A minibinder for a DUF551 domain-containing protein from Anaerostipes

The binder covers a patch of the target made of a long loop, a short helix and neighbouring strands, where acidic side chains lie among nonpolar and aromatic ones. The structures and outcomes described here come from a structural model, so they are predictions that no measurement has verified.

Target sequence: DLVEDMGMRLIDADKFKMQVATMAISEDFPIEKVNAMLKLIDGQPTQLRWITVSERLPAEPPEGLVYMDDLQEYAVMIAGAERATFCTYSGNGEWYRDGVFYNVVAWMPLPEPYRPED

Starting binder sequence: SEEVAREFRAEFVQFVELFKRRNKGNPGVDIEFEPLPDGGVRITMRLSPEARAKFLRLLAIFLEKFRERQAARQ

Folding the sequences together gives this model.
């Protein structure tokens, strides 16, 4: 799992903010400088990437959503597929589309809907 | 009506399938589907007391939603 991306290295922003806060306390940093650093971190764009199901799964659906068509949809790679497609996430590692449960190996959140004239 | 009954049966099978899938790996939930020659399906459920309580709670939600969805079509 020590794979280096030639042009990019991803970090966990929440963990980094905690490390910054810890350092700020130990070095007695002025609060305004700490806030500026945290604001800079929060201002970084989110990088979209494929998330493997072995790394993590999406948030579990609310238990009361008991209709398959009401569940959140994601972009997915089905095991063995050559192209991405879409499935809803049914919870507990189960993925659904059009009456069939599929073996999904990677997923990605869908972008916000396009809204003209914003 | 016959159409509503057919729709209910199809939706109910889907509901039970979702419950089974969400409880994969739970020894207190054992659900089997057996297709029948007439196109129906037999559902056999063996549920621990905890799983039974959860199933009945979710079933109440399913039934309420089914009635609402039928009313919206009329």
């Amino acid at each position: 799992d020590l794979v280096e991306d030639m042009g990019m290295r991803l970090i966990d922003a929440d963990k980094f903010k905690m490390q910054v806060a810890t350092m700020a306390i130990s070095e007695d940093f002025p609060i305004e400088k700490v806030n500026a650093m945290l604001k800079l971190i929060d201002g970084q764009p989110t990088q979209l990437r494929w998330i493997t199901v072995s790394e993590r799964l999406p948030a579990e659906p609310p238990e009361g959503l008991v209709y398959m068509d009401d569940l959140q949809e994601y972009a997915v790679m089905i095991a063995g597929a050559e192209r991405a497609t879409f499935c809803t996430y049914s919870g507990n590692g189960e993925w659904y589309r059009d009456g069939v449960f599929y073996n999904v190996v990677a997923w990605m959140p869908l972008p916000e809907p396009y809204r003209p004239e914003d | 009506s016959e159409e509503v009954a057919r729709e209910f049966r199809a939706e109910f099978v889907q509901f039970v399938e979702l419950f089974k899938r969400r409880n994969k790996g739970n020894p207190g939930v054992d659900i089997e589907f057996e297709p029948l020659p007439d196109g129906g399906v037999r559902i056999t459920m063996r549920l621990s007391p905890e799983a039974r309580a959860k199933f009945l709670r979710l079933l109440a939600i399913f039934l309420e939603k089914f009635r609402e969805r039928q009313a919206a079509r009329q």

The 74-residue binder lays its first helix across the target's V66, Y67, M68 and nearby strands, while its second helix follows the target's loop from E63 to Y67. All mutations are in the binder. Each mutant is compared with the parent sequence, meaning the best design so far.

Q: Tag the L18Y, F66W, R69K mutant with one prediction: better, worse or tie.

A: Worse, by far. In the parent, first-helix L18 rests against the target's V66, M68 and S90, while second-helix F66 and R69 meet the target's Y67. The mutant has no reliable placement, so the contacts cannot show which mutation is responsible.

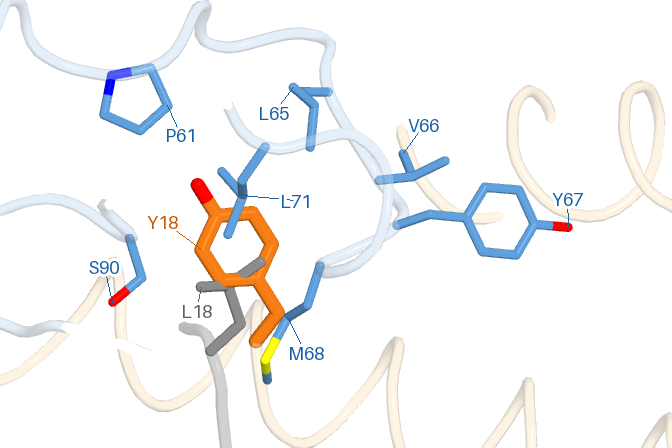
L18Y near the target's V66, M68 and S90, with the old side chain gray, the new one orange and target residues blue. Dashes in these pictures mark polar contacts in a single prediction; the text follows the consensus of the predictions, so the two can differ.

Q: E17D, R22M, F62K: keep or toss, going by predicted binding?

A: Toss; predicted binding worsens sharply, and the model cannot settle on a pose. Methionine lacks the donors with which binder R22 hydrogen-bonds to the target's backbone at E63, L65 and S90. Lysine puts a charge where F62 covered the target's V66 and Y67, and aspartate shortens the reach toward its M68 and F101. Any of these could contribute.

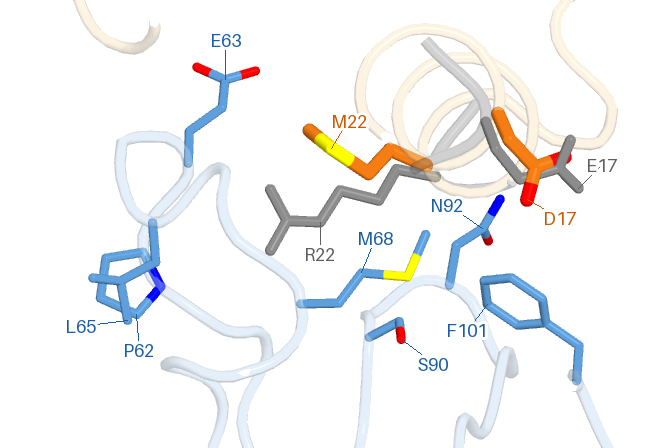
R22M and E17D, overlaid on the parent's pose, near the target's E63, L65, S90 and F101.

Q: Explain whether the E11G, Q14N, E17L mutant is expected to gain or lose affinity compared with the parent sequence.

A: Neither; predicted affinity is about the same, and the parent stays. In the first helix, G11 gives up contact with the target's Y67, N14 only grazes its M68 and Y96 as glutamine did, and L17 takes over the packing against its M68 and F101. Binder R69 gains a salt bridge to target D70. The charges at binder positions 11 and 17 appear dispensable.

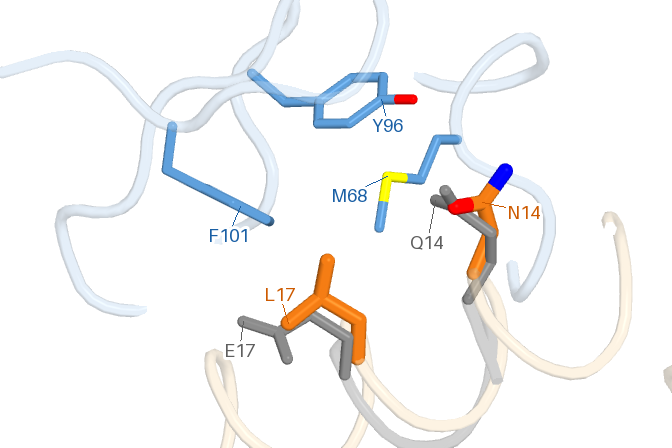
E17L and Q14N beside the target's M68, Y96 and F101.

Q: Could you help me understand the predicted effect of L18F, R21H and F66H on recognition of the target?

A: Recognition is predicted to suffer greatly, with no dependable pose. Binder R21 lay against the target's F101 and paired with its E94, and the shorter, mostly neutral histidine may do neither well. Position 18 also grows beside the target's M68, and position 66 turns more polar beside its Y67, so the cause is unresolved.

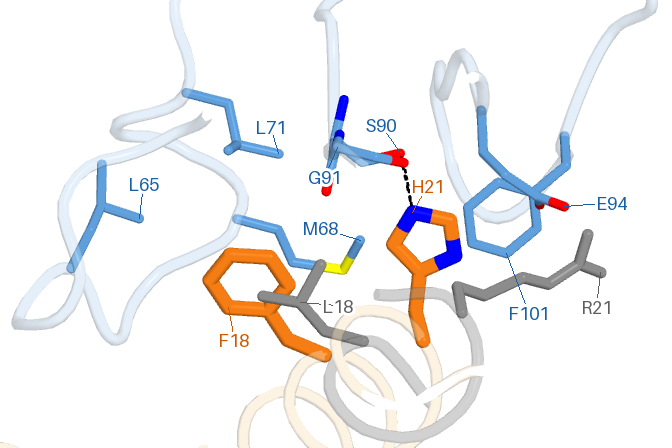
L18F and R21H near the target's M68, S90, E94 and F101.

Q: Is the R21M, R22N, K54L mutant predicted to be better, worse or a tie?

A: Much worse. The binder loses the charges that paired R21 with target E94 and second-helix K54 with target E63. Asparagine at 22 may also be too short to reach the target backbone that arginine held. No trustworthy complex emerges to separate these effects.

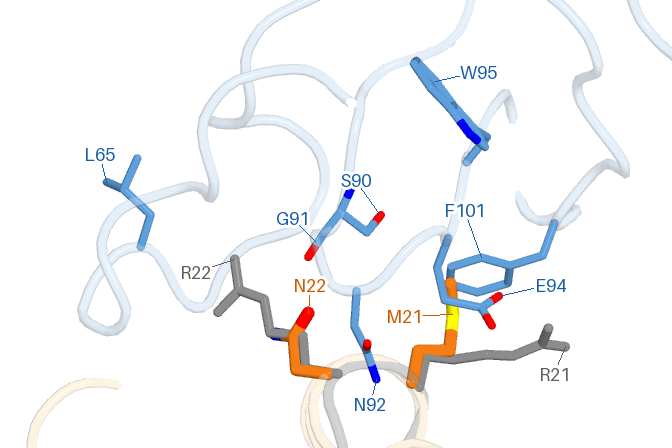
R22N and R21M, overlaid on the parent's pose, near the target's L65, S90 and E94.

Q: E17D, R57V, F66L: keep or toss, as far as modelled binding goes?

A: Toss; modelled binding drops steeply, and the placement is uncertain. Valine cannot form the salt bridge from binder R57 to target E63, and D17 offers less carbon to the target's M68 and F101. Binder F66 bonded to target Y67 through its backbone, which leucine shares, so any harm there is probably indirect.

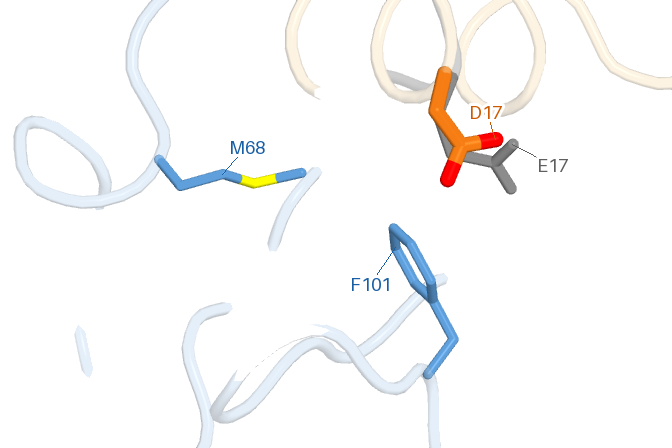
E17D beside the target's M68 and F101.

Q: Does the F15Q, E17T, K54E mutant gain or lose predicted affinity?

A: It loses a great deal, and no convincing pose remains. Binder F15 covered the target's V66, a nonpolar contact that glutamine suits poorly. K54E places an acid where lysine paired with the target's E63, inviting repulsion, and E17T shortens the side chain facing its M68 and F101. None is tested alone.

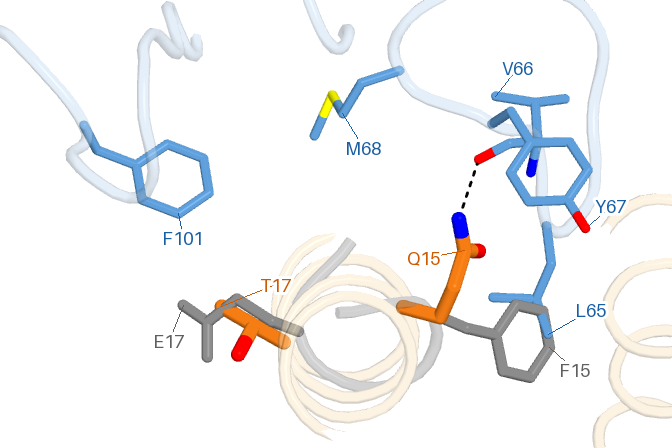
F15Q and E17T near the target's V66, M68 and F101.

Q: I wonder how E17K, F62V and K65Y affect recognition in the model.

A: Modelled recognition suffers badly, leaving the binder without a clear position. Valine has much less surface than binder F62 to spread over the target's V66 and Y67, which is one plausible cause. The mutant also puts a bulky ring at 65, beside target Y67, and reverses the charge at 17.

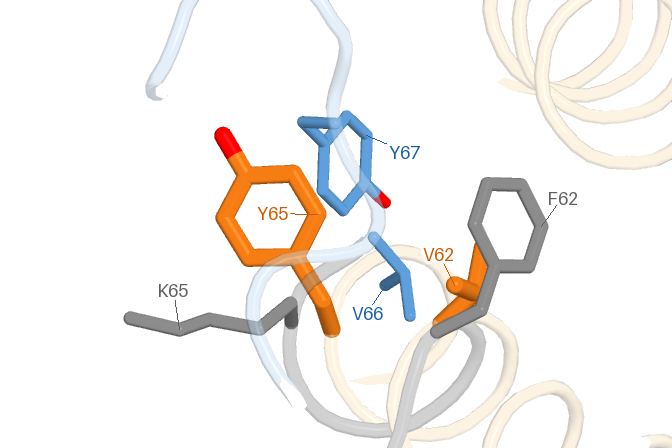
F62V and K65Y, overlaid on the parent's pose, beside the target's V66 and Y67.

Q: Tag the predicted result of E11F, K65R and R69H: better, worse or tie.

A: Far worse. Binder E11, K65 and R69 all leaned on the target's Y67 with long, flexible side chains. Rigid rings at 11 and 69 may fit around that tyrosine less easily, though the pose is too uncertain to confirm it.

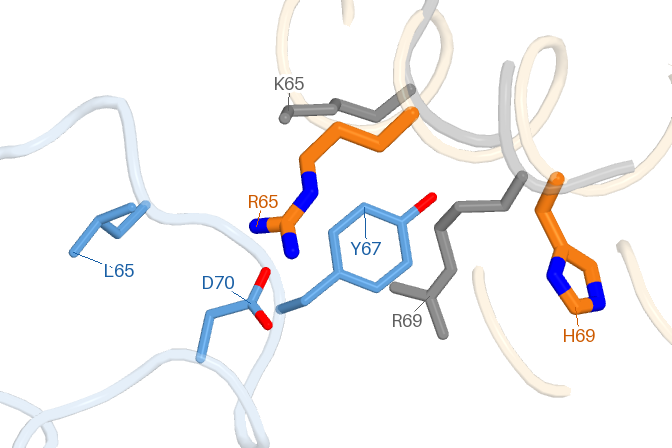
K65R and R69H, overlaid on the parent's pose, near the target's Y67 and D70.

Q: K54E, F62L, R69A: keep or toss, judging by expected binding?

A: Toss; binding is expected to be much weaker, and no firm pose is found. These second-helix mutations set an acid near the target's E63, remove the ring over its V66 and trim away the side chain resting on its Y67. Charge repulsion and lost packing are both possible explanations.

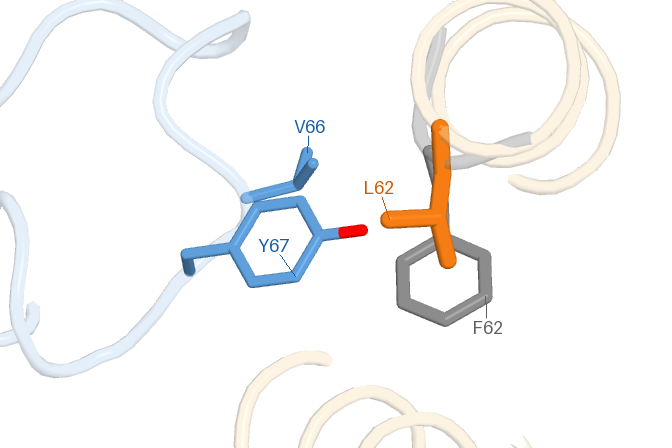
F62L, overlaid on the parent's pose, beside the target's V66 and Y67.

Q: Explain whether the L18E, K24R, F62Y mutant gains or loses predicted affinity.

A: It loses heavily, with no credible placement. Glutamate at 18 would bury a charge against the target's nonpolar V66 and M68, which is usually costly. The other mutations look milder but cannot be cleared: K24R keeps a positive charge in the binder loop facing target N92 and E94, and F62Y adds a hydroxyl near target V66 and Y67.

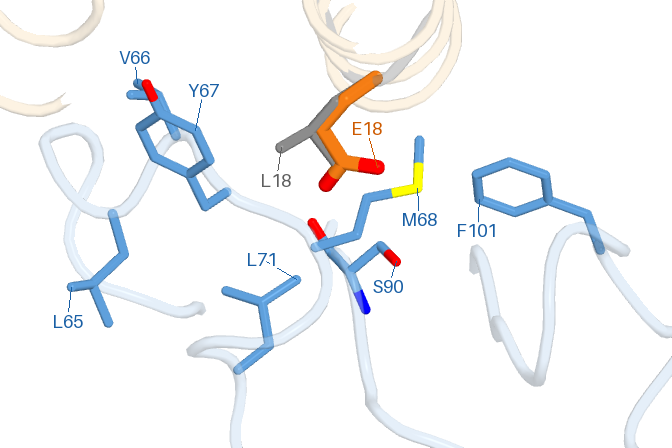
L18E, overlaid on the parent's pose, near the target's V66, M68 and L71.

Q: Could you walk me through what Q14K, L18T and I61L do to predicted recognition?

A: It suffers severely, and the model places the mutant unreliably. Binder Q14 and I61 only skimmed the target, near M68 and V66 respectively, whereas L18 sat against both. That makes the smaller, more polar threonine a reasonable suspect, without proving it.

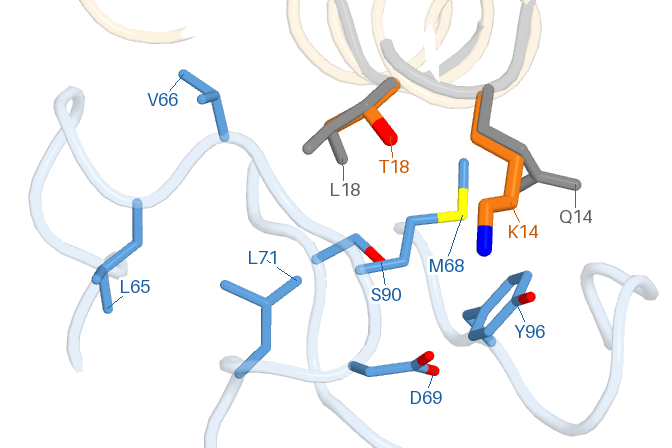
L18T and Q14K, overlaid on the parent's pose, near the target's V66, M68 and Y96.

Q: Better, worse or tie: what is the prediction for R21F, F62W and R69I?

A: Worse, by a wide margin. The binder moves to another surface. Its W62 lies against the target's M18, T22 and I25 and hydrogen-bonds to T22, its I69 meets the target's K17 and M18, and its F21 finds no lasting partner. The larger side chains at 21 and 62 may fit the original site poorly, and the new contacts evidently do not compensate.

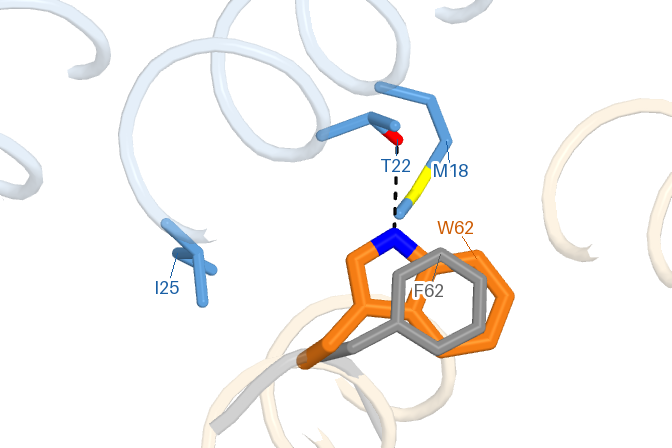
F62W beside the target's M18, T22 and I25, with the parent overlaid on the mutant's pose.

Q: Q14R, R67P, R69K: keep or toss, on predicted binding?

A: Keep; predicted binding improves, and this mutant becomes the parent sequence. Binder K69 still rests on the target's Y67 and now forms salt bridges with its D69 and D70. Binder K65 also pairs with target D70, and L18 reaches target L71, while E17 leaves target M68 and R57 parts from target E63.

Better pairing with the acidic helix may explain the gain, but R69K also appeared in the very first mutant, which fared badly. Binder R14 still only brushes the target and P67 makes no stable contact, though proline could reshape the second helix. The credit belongs to the set.

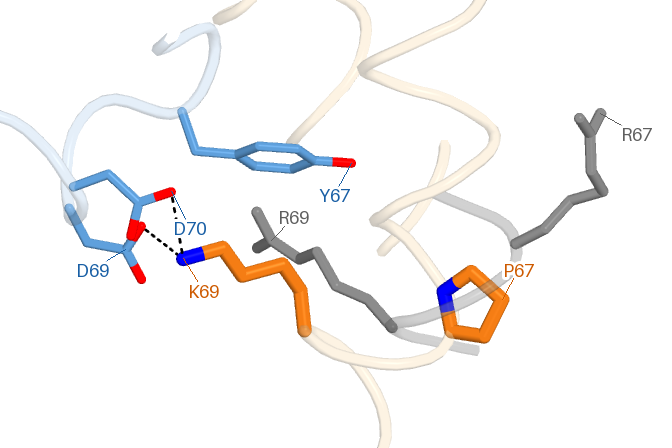
R69K and R67P near the target's Y67, D69 and D70.

Q: Is the R21I, F66W, Q70R mutant expected to gain or lose affinity relative to the parent sequence?

A: Neither; predicted affinity is roughly conserved, so the parent is retained. Binder I21 trades the salt bridge with target E94 for wider packing over the target's S90, G91, E94 and F101, and its backbone bonds to target N92. Binder W66 loses the backbone bond to target Y67, R70 stays clear of the interface, and E11 comes near the like-charged target D69. Gains and losses may cancel.

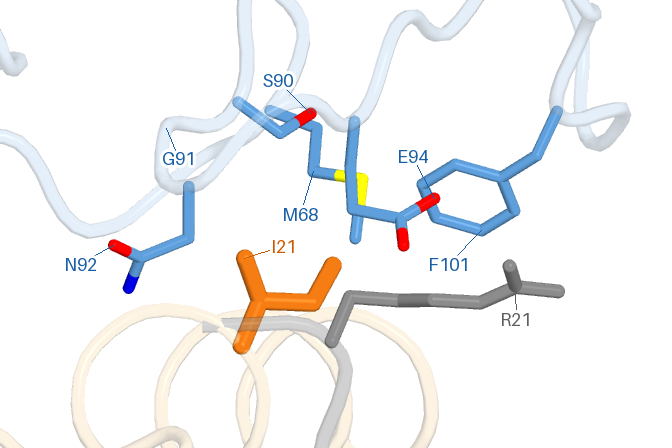
R21I beside the target's S90, G91, E94 and F101.

Q: Help me understand the predicted effect of E17R, L18Y and R21I on recognition.

A: Recognition is predicted to improve, and this mutant is the new parent sequence. Binder Y18 covers the target's V66, M68, L71 and S90, as leucine did, but with a broader ring. I21 lies on the target's S90, E94 and F101 and bonds through its backbone to N92, while R17 only just reaches F101. Binder R22 exchanges its bonds to the target's backbone at E63, L65 and S90 for one at P61 and a salt bridge with E63.

Closer nonpolar packing is a plausible reason. Since L18Y earlier belonged to a much poorer mutant and R21I to a tie, their value seems to depend on the surrounding residues.

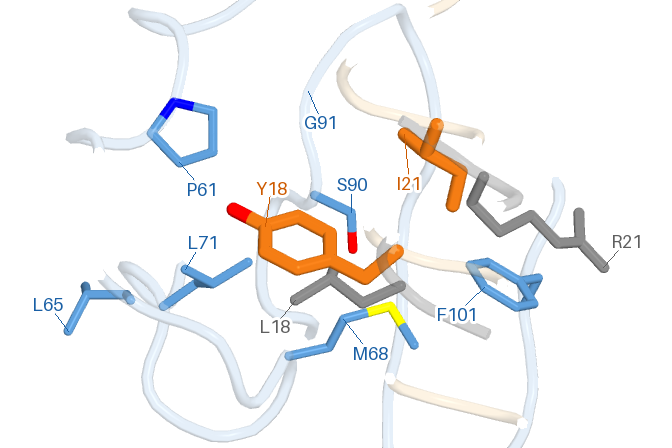
L18Y and R21I near the target's M68, L71, S90 and F101.

Q: Tag the R14F, I21Y, K69H mutant as a predicted better, worse or tie.

A: Worse, and greatly so, with no well-defined pose. Tyrosine may be too large for the space binder I21 fills between the target's S90 and F101, and histidine is a poor substitute for K69 in pairing with target D70. The new ring at 14, near target M68 and Y96, could matter too.

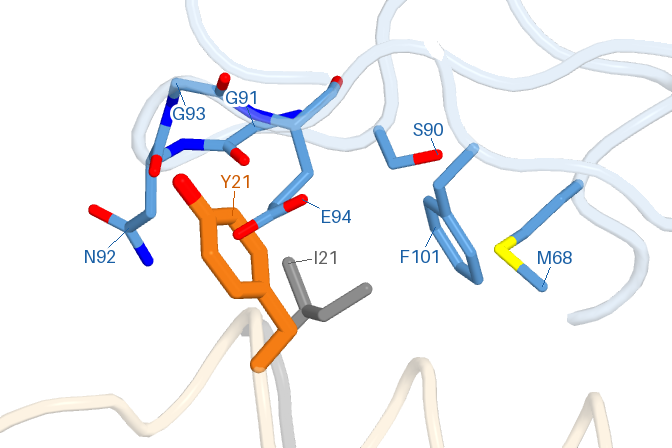
I21Y, overlaid on the parent's pose, near the target's S90, E94 and F101.

Q: R14F, K24R, F66Y: keep or toss, by the binding prediction?

A: Toss; predicted binding worsens greatly. Yet binder F14 now packs against the target's M68, Y96 and G99, and R24 bonds to the backbone of target N92 and pairs with target E94. Binder Y66 does lose the backbone bond to target Y67, but so did W66 in a mutant that tied. The contacts do not explain a drop this large.

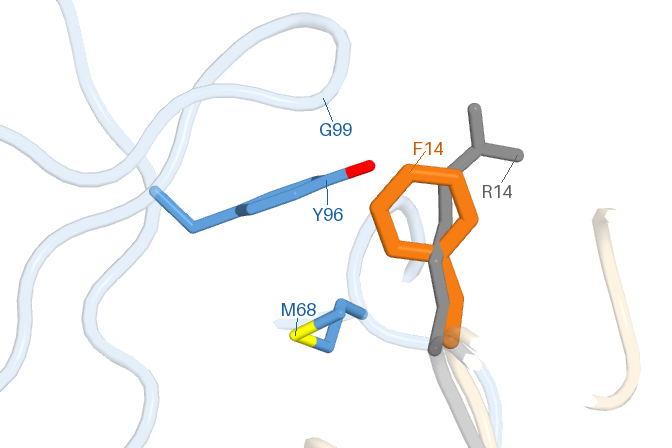
R14F beside the target's M68, Y96 and G99.

The best design carries Q14R, E17R, L18Y, R21I, R67P and R69K. It is predicted to bind far better than the starting binder, with a confidently modelled interface.

Final binder sequence: SEEVAREFRAEFVRFVRYFKIRNKGNPGVDIEFEPLPDGGVRITMRLSPEARAKFLRLLAIFLEKFPEKQAARQ

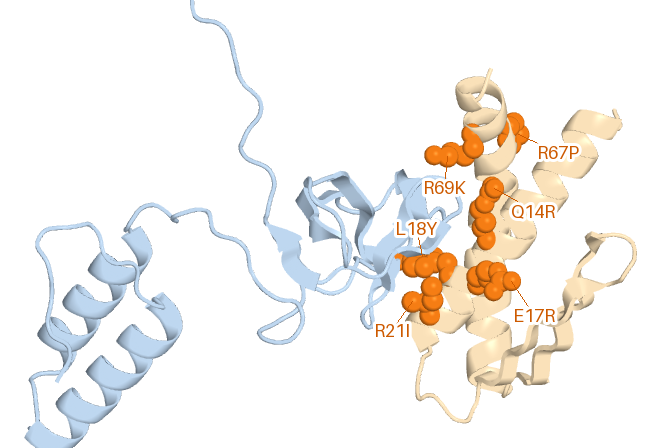
The final complex, with the target pale blue, the binder pale orange and the side chains that differ from the start as orange spheres.

The predictions favor a binder that covers the target's V66, Y67 and M68 with nonpolar and aromatic side chains. Binder F15, L58 and I61 gather around target V66, while F62 and F66 bond through their backbones to target Y67. Position 18 suits leucine or, in the right setting, tyrosine, and position 21 suits isoleucine against the target's S90, E94 and F101. At the acidic edges, the predictions favor binder R22 near target P61 and E63, and binder K69 across target Y67 and D70. Binder positions 11 and 17 appear more forgiving.

The choices to avoid are less certain, because the mutations always came in groups. Every mutant that replaced binder F15, R22 or F62 is predicted to bind far worse. So is every one with glutamate or threonine at 18, a ring at 21, an acid at 54, histidine at 69 or phenylalanine at 14.